Scientist: The target is a DUF86 domain-containing protein from Rhodocyclaceae: MSSKDPNVFLAHARDCLVRVQDYAVEGETFFLRDRKTQDAIYRNLEIVGQCIKDAGVDSLRSTHPEVDWRTIADFRNVLAHAYQSVKPEMVWAIIATETPRLLDALNRILDGWKP

The starting binder is a nanobody: QVQLQESGGGLVQPGGSLTLSCAASGYTESRIVAGWFRQAPGKENEGVAAIIRSGNGKTYADSVKGRFTISRDNAKDTVYLRMNSLKPEDTAIYYCASLYVDEDLDDSPLYWGQGTQVTVSS

The two are predicted to dock like this:
């Protein structure tokens, strides 16, 4: 079976991360209060986590250890299975620290890459 | 089943300090995010601080920034909340909450402790 290029998944993850950052522009206080913003961010973070799983967490960890790929991929499970139980404060800890690192890493990985 | 045990609460005067601990038991899976929440009488539960598994990602409620510090010791599966410069408005029951991941069951359970009382009064 011909494997799909992992960078296709990473490019999709990058698009979703840009949306997460756009949705988070109004800051932590607004995010904690606004369900529509939470739902939009949660949906895109779930997709990001799935894309990282599909691209290969172990390979990414070995080549780009500056990003906590496992935590982001694991958070997909939270958003898929515990959506109503998740506390937005816990999601914001991910948004505030991990998504900028992830986006920066994806930009480096995908620099010059063409489908 | 994971159980979370809070400790370190008590009565303290304004300006004092306390450190709360939240030790986990029962499970071997990683605690992906941990947080402290509090509930004062007549008020809604509010988030105080949260920390991700790597320890690099932390967030704090505006009302506690600069006074409280969250940290974790992954070897002991314990999360801490160092509370300095305590004020009467910090009086509440403080709860530990933790998200775990269980890839074998494709599940991410959220566990809560029983709570520990912090009272700040002159």
């Amino acid at each position: 079976m011909s494997s799909k290029d992992p960078n296709v998944f990473l490019a999709h993850a990058r698009d979703c991360l840009v949306r997460v950052q756009d949705y988070a522009v109004e800051g932590e206080t607004f995010f904690l209060r606004d369900r529509k913003t939470q739902d939009a961010i949660y949906r895109n973070l779930e997709i990001v986590g799935q894309c990282i799983k599909d691209a290969g967490v172990d390979s990414l960890r070995s080549t780009h250890p500056e990003v906590d790929w496992r935590t982001i991929a694991d958070f997909r499970n939270v958003l898929a299975h515990a959506y109503q139980s998740v506390k937005p404060e816990m999601v914001w800890a991910i948004i505030a620290t991990e998504t900028p690192r992830l986006l920066d890493a994806l930009n480096r990985i995908l620099d010059g890459w063409k489908p | 089943q994971v159980q979370l045990q809070e400790s370190g609460g008590g009565l303290v005067q304004p300006g004092g300090s306390l450190t709360l601990s939240c030790a986990a038991s029962g499970y071997t899976e990683s605690r992906i995010v941990a947080g402290w929440f509090r509930q004062a009488p007549g008020k809604e539960n509010e988030g105080v601080a949260a920390i991700i598994r790597s320890g690099n990602g932390k967030t704090y409620a505006d009302s506690v920034k600069g006074r409280f510090t969250i940290s974790r010791d992954n070897a002991k599966d314990t999360v801490y909340l160092r509370m300095n410069s305590l004020k009467p408005e910090d009086t509440a029951i403080y709860y530990c909450a933790s998200l775990y991941v269980d890839e074998d069951l494709d599940d991410s359970p959220l566990y809560w402790g029983q709570g520990t009382q912090v009272t700040v009064s002159s």

Where do they meet?

Colleague: On a mostly helical surface. Numbering sequentially along each chain, binder Arg53 in CDR2 hydrogen-bonds to target Thr71 and forms a salt bridge with target Asp74. Binder Ile32, Val33, Ile52 and Leu99 cover a hydrophobic patch including target Phe75, Val78, Met90 and Ile94. All structures and changes in binding here are computed, not measured.

Scientist: With that as the reference, is swapping binder Leu99 to Val neutral for binding?

Colleague: Yes, it is predicted to be neutral. The shorter CDR3 side chain still reaches target Val78 and Met90, which may be why. The reference stays.

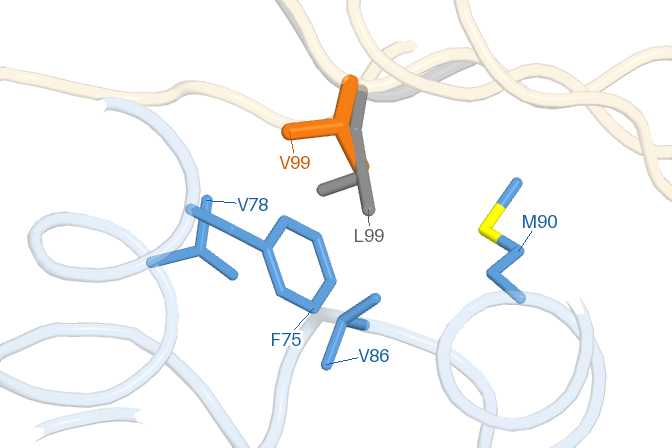
Leu99 to Val, with the old side chain gray, the new one orange, and target Phe75, Val78, Val86 and Met90 blue. Here and below, any dashes link polar atoms that lie close in one sampled model; the discussion ignores those that don't recur across predictions.

Scientist: Does binding get worse or better with Val33 to Tyr, Ser54 to Glu, Asp106 to Gly and Ser108 to Phe?

Colleague: Much worse, most likely. In the reference, binder Val33 touches target Met90, while binder Asp106 and Ser108 hydrogen-bond to target His81 and the Val78 backbone. The candidate cannot be placed reliably, so no single swap can be blamed.

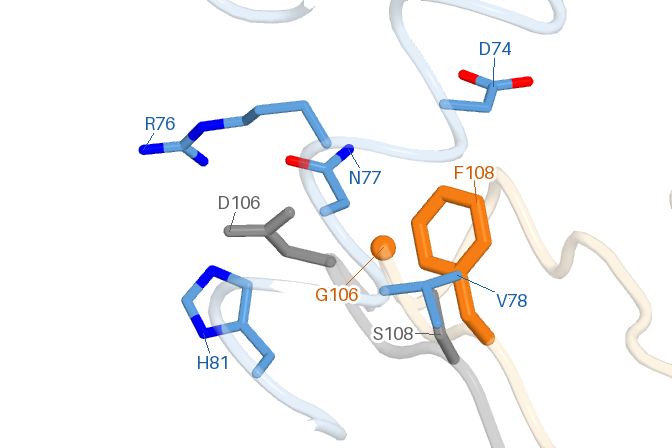
Ser108 to Phe and Asp106 to Gly, near target Asn77, Val78 and His81.

Scientist: How would binding shift with Glu103 to Lys?

Colleague: It would probably not shift. This CDR3 swap removes a negative charge near target Asp74, but the lysine finds no lasting partner, and binder Asp106 loses its hydrogen bond to target His81. The effects may cancel. Glu103 stays.

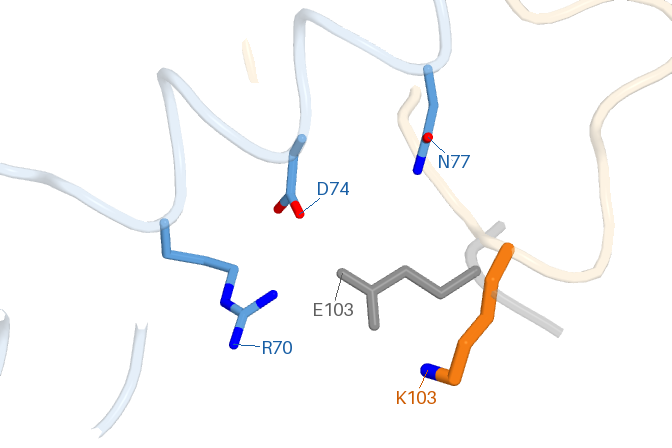
Glu103 to Lys, near target Arg70, Asp74 and Asn77.

Scientist: Tell me whether Ile32 to Leu with Asn56 to Arg affects binding.

Colleague: It seems to: predicted binding improves. Binder Asn56 only grazes the surface, whereas arginine forms a salt bridge with target Glu98 and lies against target Arg101 despite their like charges. The nanobody shifts, and Leu32 in CDR1 keeps target Asp74 while trading Phe75 for Val78. The salt bridge plausibly helps, though neither swap is isolated. This becomes the reference.

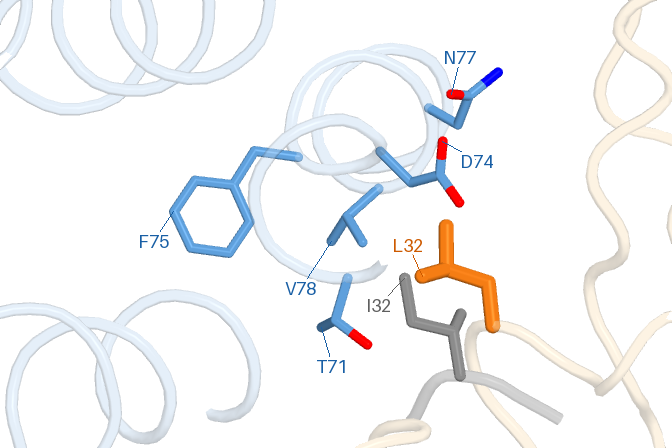
Ile32 to Leu, near target Asp74, Phe75 and Val78.

Scientist: Is it neutral to combine Ile51 to Asn, Ile52 to Val, Ser54 to Asp and Leu99 to Ile?

Colleague: No, it is predicted to be very detrimental. Binder Val52 and Ile99 find hydrophobic partners in a shifted pose, while Asn51 makes no steady contact. Binder position 54 gives up a hydrogen bond to target Glu98 and puts a negative charge beside target Asp68, so repulsion is one suspect. None is kept.

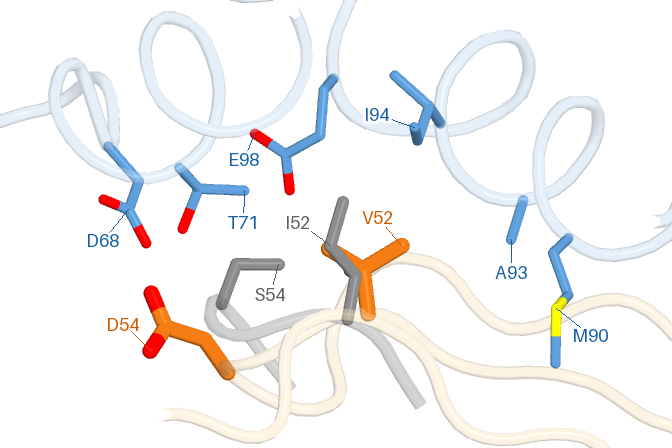
Ile52 to Val and Ser54 to Asp, near target Asp68, Ile94 and Glu98.

Scientist: Is binding worse or better with Val33 to Thr, Leu99 to Phe, Val101 to Ile and Ser108 to Pro?

Colleague: Far worse, by prediction. Binder Ser108 hydrogen-bonds to target Asn77 and, through its backbone, to target His81. Proline has neither a hydroxyl nor a backbone NH, which could matter, but no trustworthy pose emerges to show the cause.

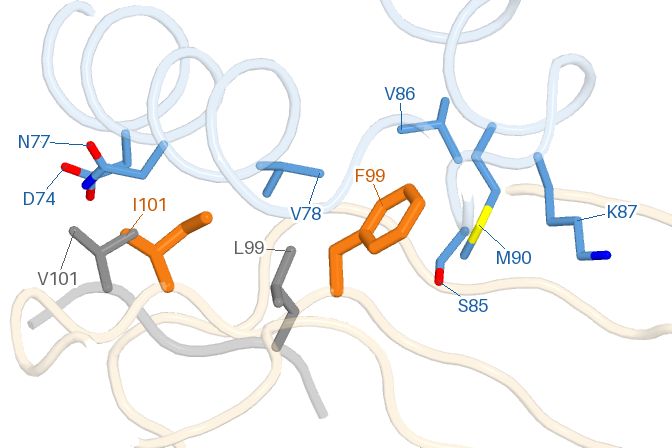
Leu99 to Phe and Val101 to Ile, near target Asp74, Val78 and Met90.

Scientist: How would binding shift if the binder took on Leu32 to Glu and Leu110 to Phe?

Colleague: It would likely weaken greatly. Phenylalanine spreads over target Ser85, Val86, Lys87 and Met90, far beyond the leucine's reach. But the pose moves, binder position 32 leaves target Asp74 and Val78 for Thr71, and binder Arg53 loses its salt bridge. Glutamate may be unwelcome so near target Asp74. The reference stands.

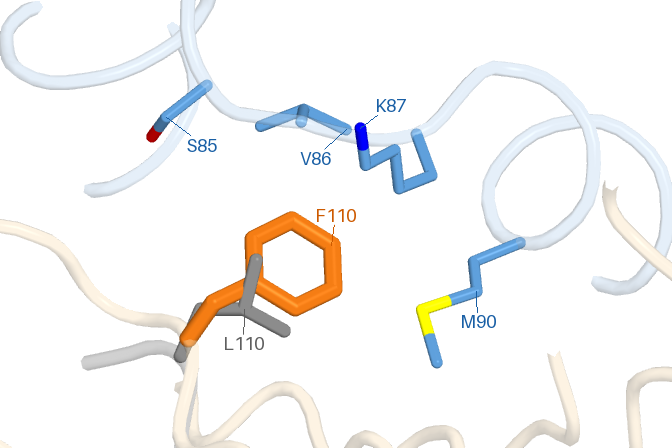
Leu110 to Phe, with the old binder laid onto the new pose, near target Ser85, Val86, Lys87 and Met90.

Scientist: Tell me whether Gly57 to Gln with Asp106 to Glu affects binding.

Colleague: It seems to: modelled binding weakens sharply. Binder Gln57 adds hydrogen bonds to target Thr97 and Glu98, and Glu106 preserves the salt bridge to target Arg76. However, binder Arg53 and Ser54 lose hydrogen bonds to the target's Arg70 backbone and Glu98. Glutamine may unsettle CDR2, though the contacts hardly explain so large a drop.

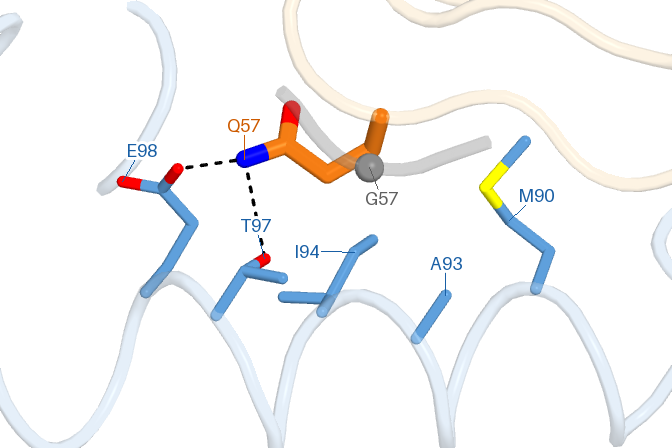
Gly57 to Gln, near target Ile94, Thr97 and Glu98.

Scientist: Is Arg53 to Gln alone a neutral change?

Colleague: No, it is expected to be detrimental. The arginine hydrogen-bonds to target Thr71 and the Arg70 backbone and pairs with target Asp74. Glutamine holds none of these, and the pose shifts. Arginine's reach and charge appear to anchor the loop, so it stays.

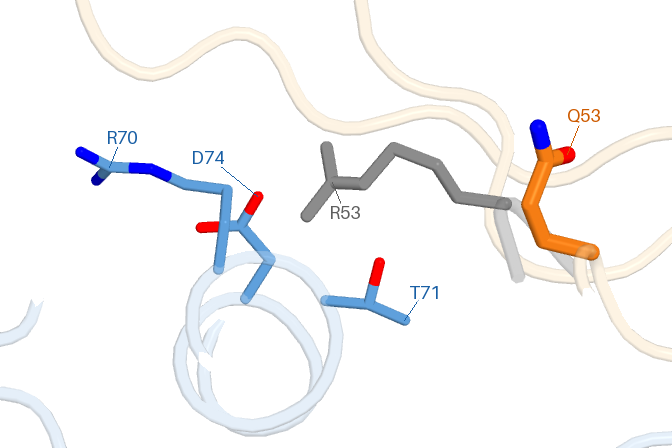
Arg53 to Gln, near target Arg70, Thr71 and Asp74.

Scientist: Can you tell me whether binding gets worse or better with Ser54 to Asn?

Colleague: Better, most likely. Serine hydrogen-bonds to target Glu98, while asparagine rests against target Asp68 and bonds there. A neutral amide probably suits this acidic spot because it donates hydrogen bonds without bringing negative charge. This candidate is the new reference.

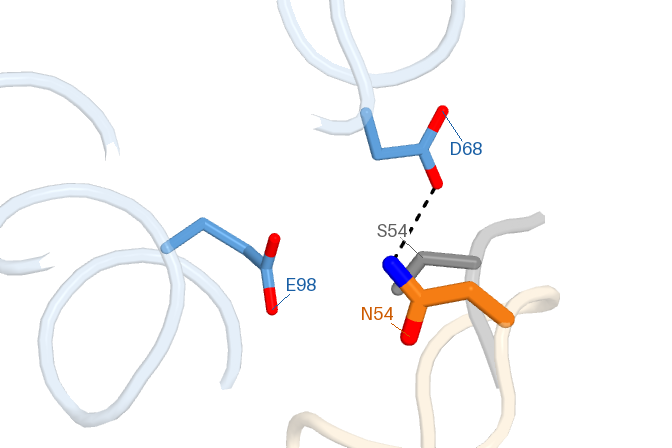
Ser54 to Asn, near target Asp68 and Glu98.

Scientist: How would binding shift with Val33 to Ile, Leu105 to Gly, Pro109 to Tyr and Leu110 to Glu?

Colleague: It would probably strengthen. Binder Ile33 stays on target Met90, Gly105 gains a backbone hydrogen bond to target Asn77, and binder Asp106 gains a salt bridge with target Lys53. Binder Tyr109 has no steady partner, and Glu110 gives up packing against target Lys87 and Met90. CDR3 may settle more comfortably, but the credit cannot be divided. All four carry forward.

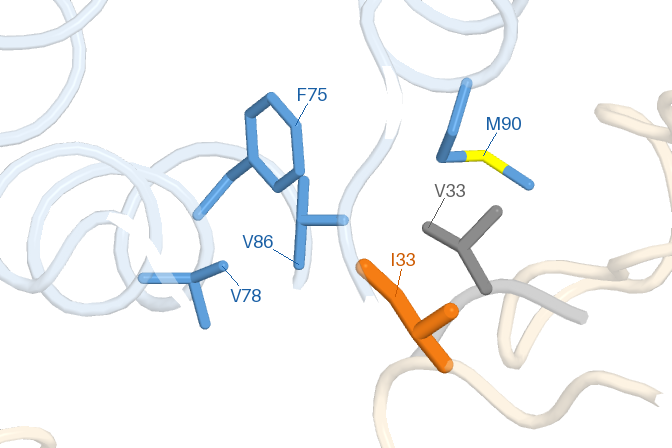
Val33 to Ile, near target Phe75, Val78, Val86 and Met90.

Scientist: Tell me whether Ile52 to Arg, Leu99 to Tyr, Asp104 to Trp and Ser108 to Asn affect binding.

Colleague: They seem to: predicted binding weakens greatly, with no dependable pose. Binder Ile52 sits on target Met90 and Ile94, and Leu99 on target Val78. Larger, more polar replacements may fit that greasy surface poorly, but this is only an inference.

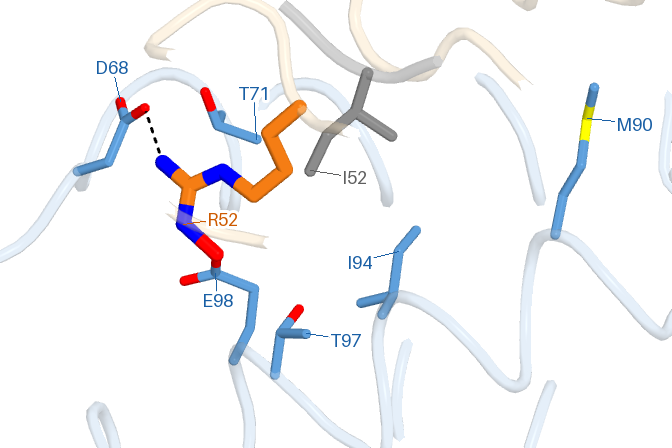
Ile52 to Arg, near target Met90, Ile94 and Glu98.

Scientist: Is a candidate with Ala50 to Val, Gly57 to Ala, Asp107 to Tyr and Ser108 to Tyr neutral for binding?

Colleague: Yes, neutral as modelled. Binder Val50 and Ala57 add packing against target Met90, Ala93 and Ile94, and Tyr108 against target His81 and Ala82, while binder Tyr107 finds no partner. Losing the Gly105 hydrogen bond to target Asn77 and the salt bridge to target Lys53 may offset those gains. The reference is unchanged.

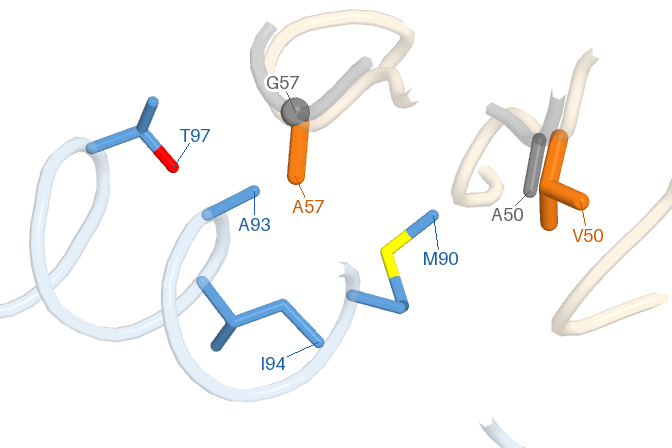
Gly57 to Ala and Ala50 to Val, near target Met90, Ala93 and Ile94.

Scientist: Does binding get worse or better with just Ile52 to Val and Leu99 to Ile?

Colleague: Better, by prediction. Binder Val52 keeps target Met90 and Ile94, while position 99 moves from target Val78 to Tyr83 and Val86, perhaps a closer fit. Both join the reference. The same pair appears in the much weaker candidate with Asn51 and Asp54, suggesting that those companions, or the earlier background, account for that loss.

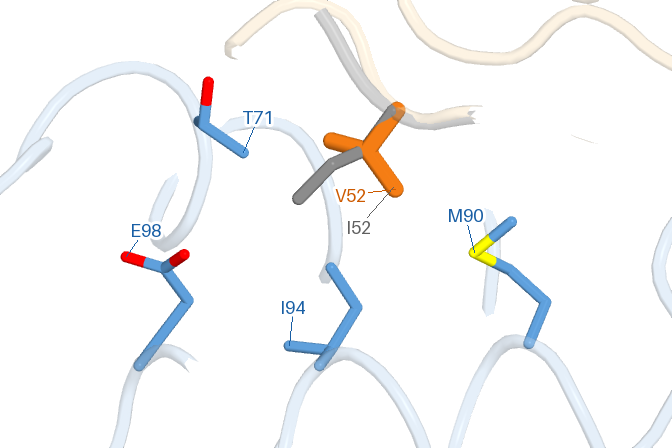
Ile52 to Val, near target Thr71, Met90 and Ile94.

Scientist: How would binding shift with Ile99 to Val?

Colleague: It would probably stay about the same. Valine keeps target Tyr83 and exchanges Val86 for Val78, so this position again seems to tolerate a smaller branched side chain. Ile99 is retained.

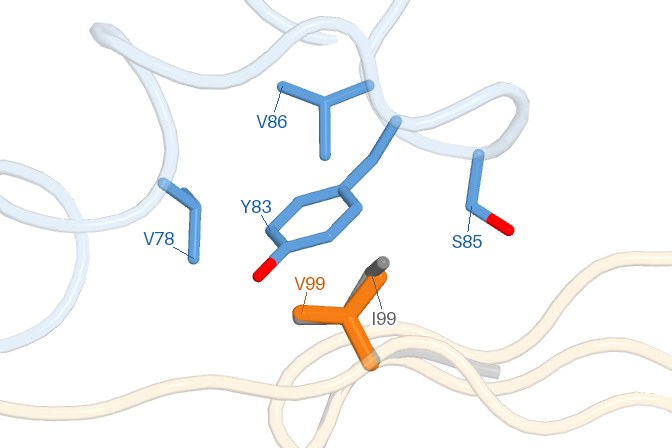
Ile99 to Val, near target Val78, Tyr83 and Val86.

Scientist: Tell me whether Asp104 to Gln affects binding.

Colleague: It doesn't appear to in the predictions. Both residues hydrogen-bond to target Lys53 through the backbone, which may make the side chain unimportant. Binder Asp106 loses its salt bridge to target Arg76 at no evident net cost. Asp104 stays.

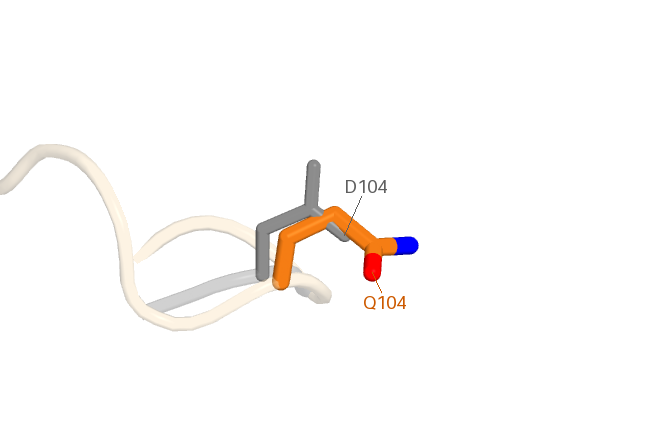
Asp104 to Gln, with no target residue close enough to be drawn.

Scientist: Are Ile33 to Ala, Val52 to Ile, Arg56 to His and Thr59 to Ser neutral together?

Colleague: No, they are predicted to be strongly detrimental. Alanine loses the isoleucine's packing against target Phe75, Val86 and Met90. Histidine hydrogen-bonds to target Arg101 but lacks the salt bridge to target Glu98, and binder positions 52 and 59 both let go of target Met90. These losses probably add up, and none of the swaps is kept.

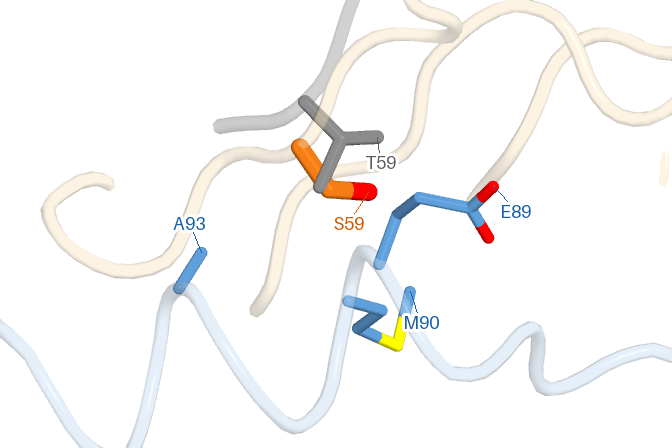
Thr59 to Ser, near target Glu89, Met90 and Ala93.

Scientist: Is binding worse or better with Ile99 to Met and Val101 to Arg?

Colleague: Much worse, most likely. Arginine adds a salt bridge to target Asp74, which valine merely touches, but methionine leaves target Tyr83 and Val86 for Val78 and Met90. The pose moves, pulling binder Leu32 off target Thr71 and Phe75. The rearrangement may cost more than the new charge pair earns.

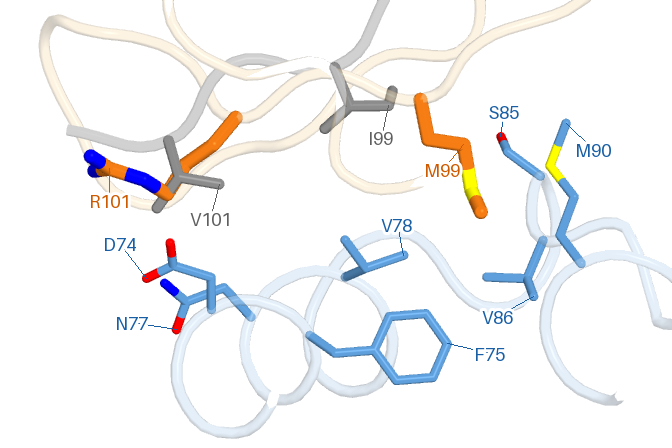
Ile99 to Met and Val101 to Arg, near target Asp74, Val78, Val86 and Met90.

Scientist: Which design comes out best overall?

Colleague: The current reference, with a confidently modelled interface and far better predicted binding than the start. It carries Leu32, Ile33, Val52, Asn54, Arg56, Ile99, Gly105, Tyr109 and Glu110: QVQLQESGGGLVQPGGSLTLSCAASGYTESRLIAGWFRQAPGKENEGVAAIVRNGRGKTYADSVKGRFTISRDNAKDTVYLRMNSLKPEDTAIYYCASIYVDEDGDDSYEYWGQGTQVTVSS

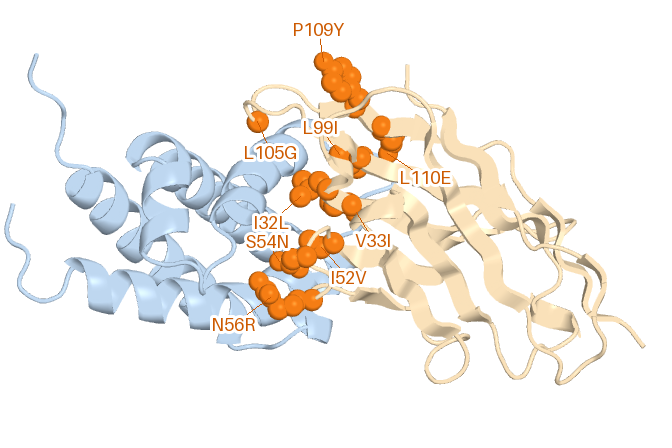
The final complex, with the target pale blue, the binder pale orange and side chains that differ from the start as orange spheres.

Scientist: So what does this target want from a binder?

Colleague: The predictions favor aliphatic side chains at binder positions 32, 33, 52 and 99, covering target Phe75, Tyr83, Val86, Met90 and Ile94. Beside that patch, they favor positive charges and hydrogen-bond donors facing the acids: binder Arg53 at target Asp74, Asn54 at target Asp68 and Glu98, and Arg56 at target Glu98. Arg53 and Asn54 have the clearest support, from single swaps. CDR3 supplies a polar edge, with binder Asp106 pairing with target Lys53 and Arg76, and binder Ser108 and Glu110 hydrogen-bonding to target Asn77, Tyr83 and Ser85.

They disfavor acidic residues at binder positions 32 and 54, aromatics or methionine at 99, and alanine, threonine or tyrosine at 33, although these warnings all come from combined swaps. They also suggest avoiding new contacts that come at the expense of the existing anchors.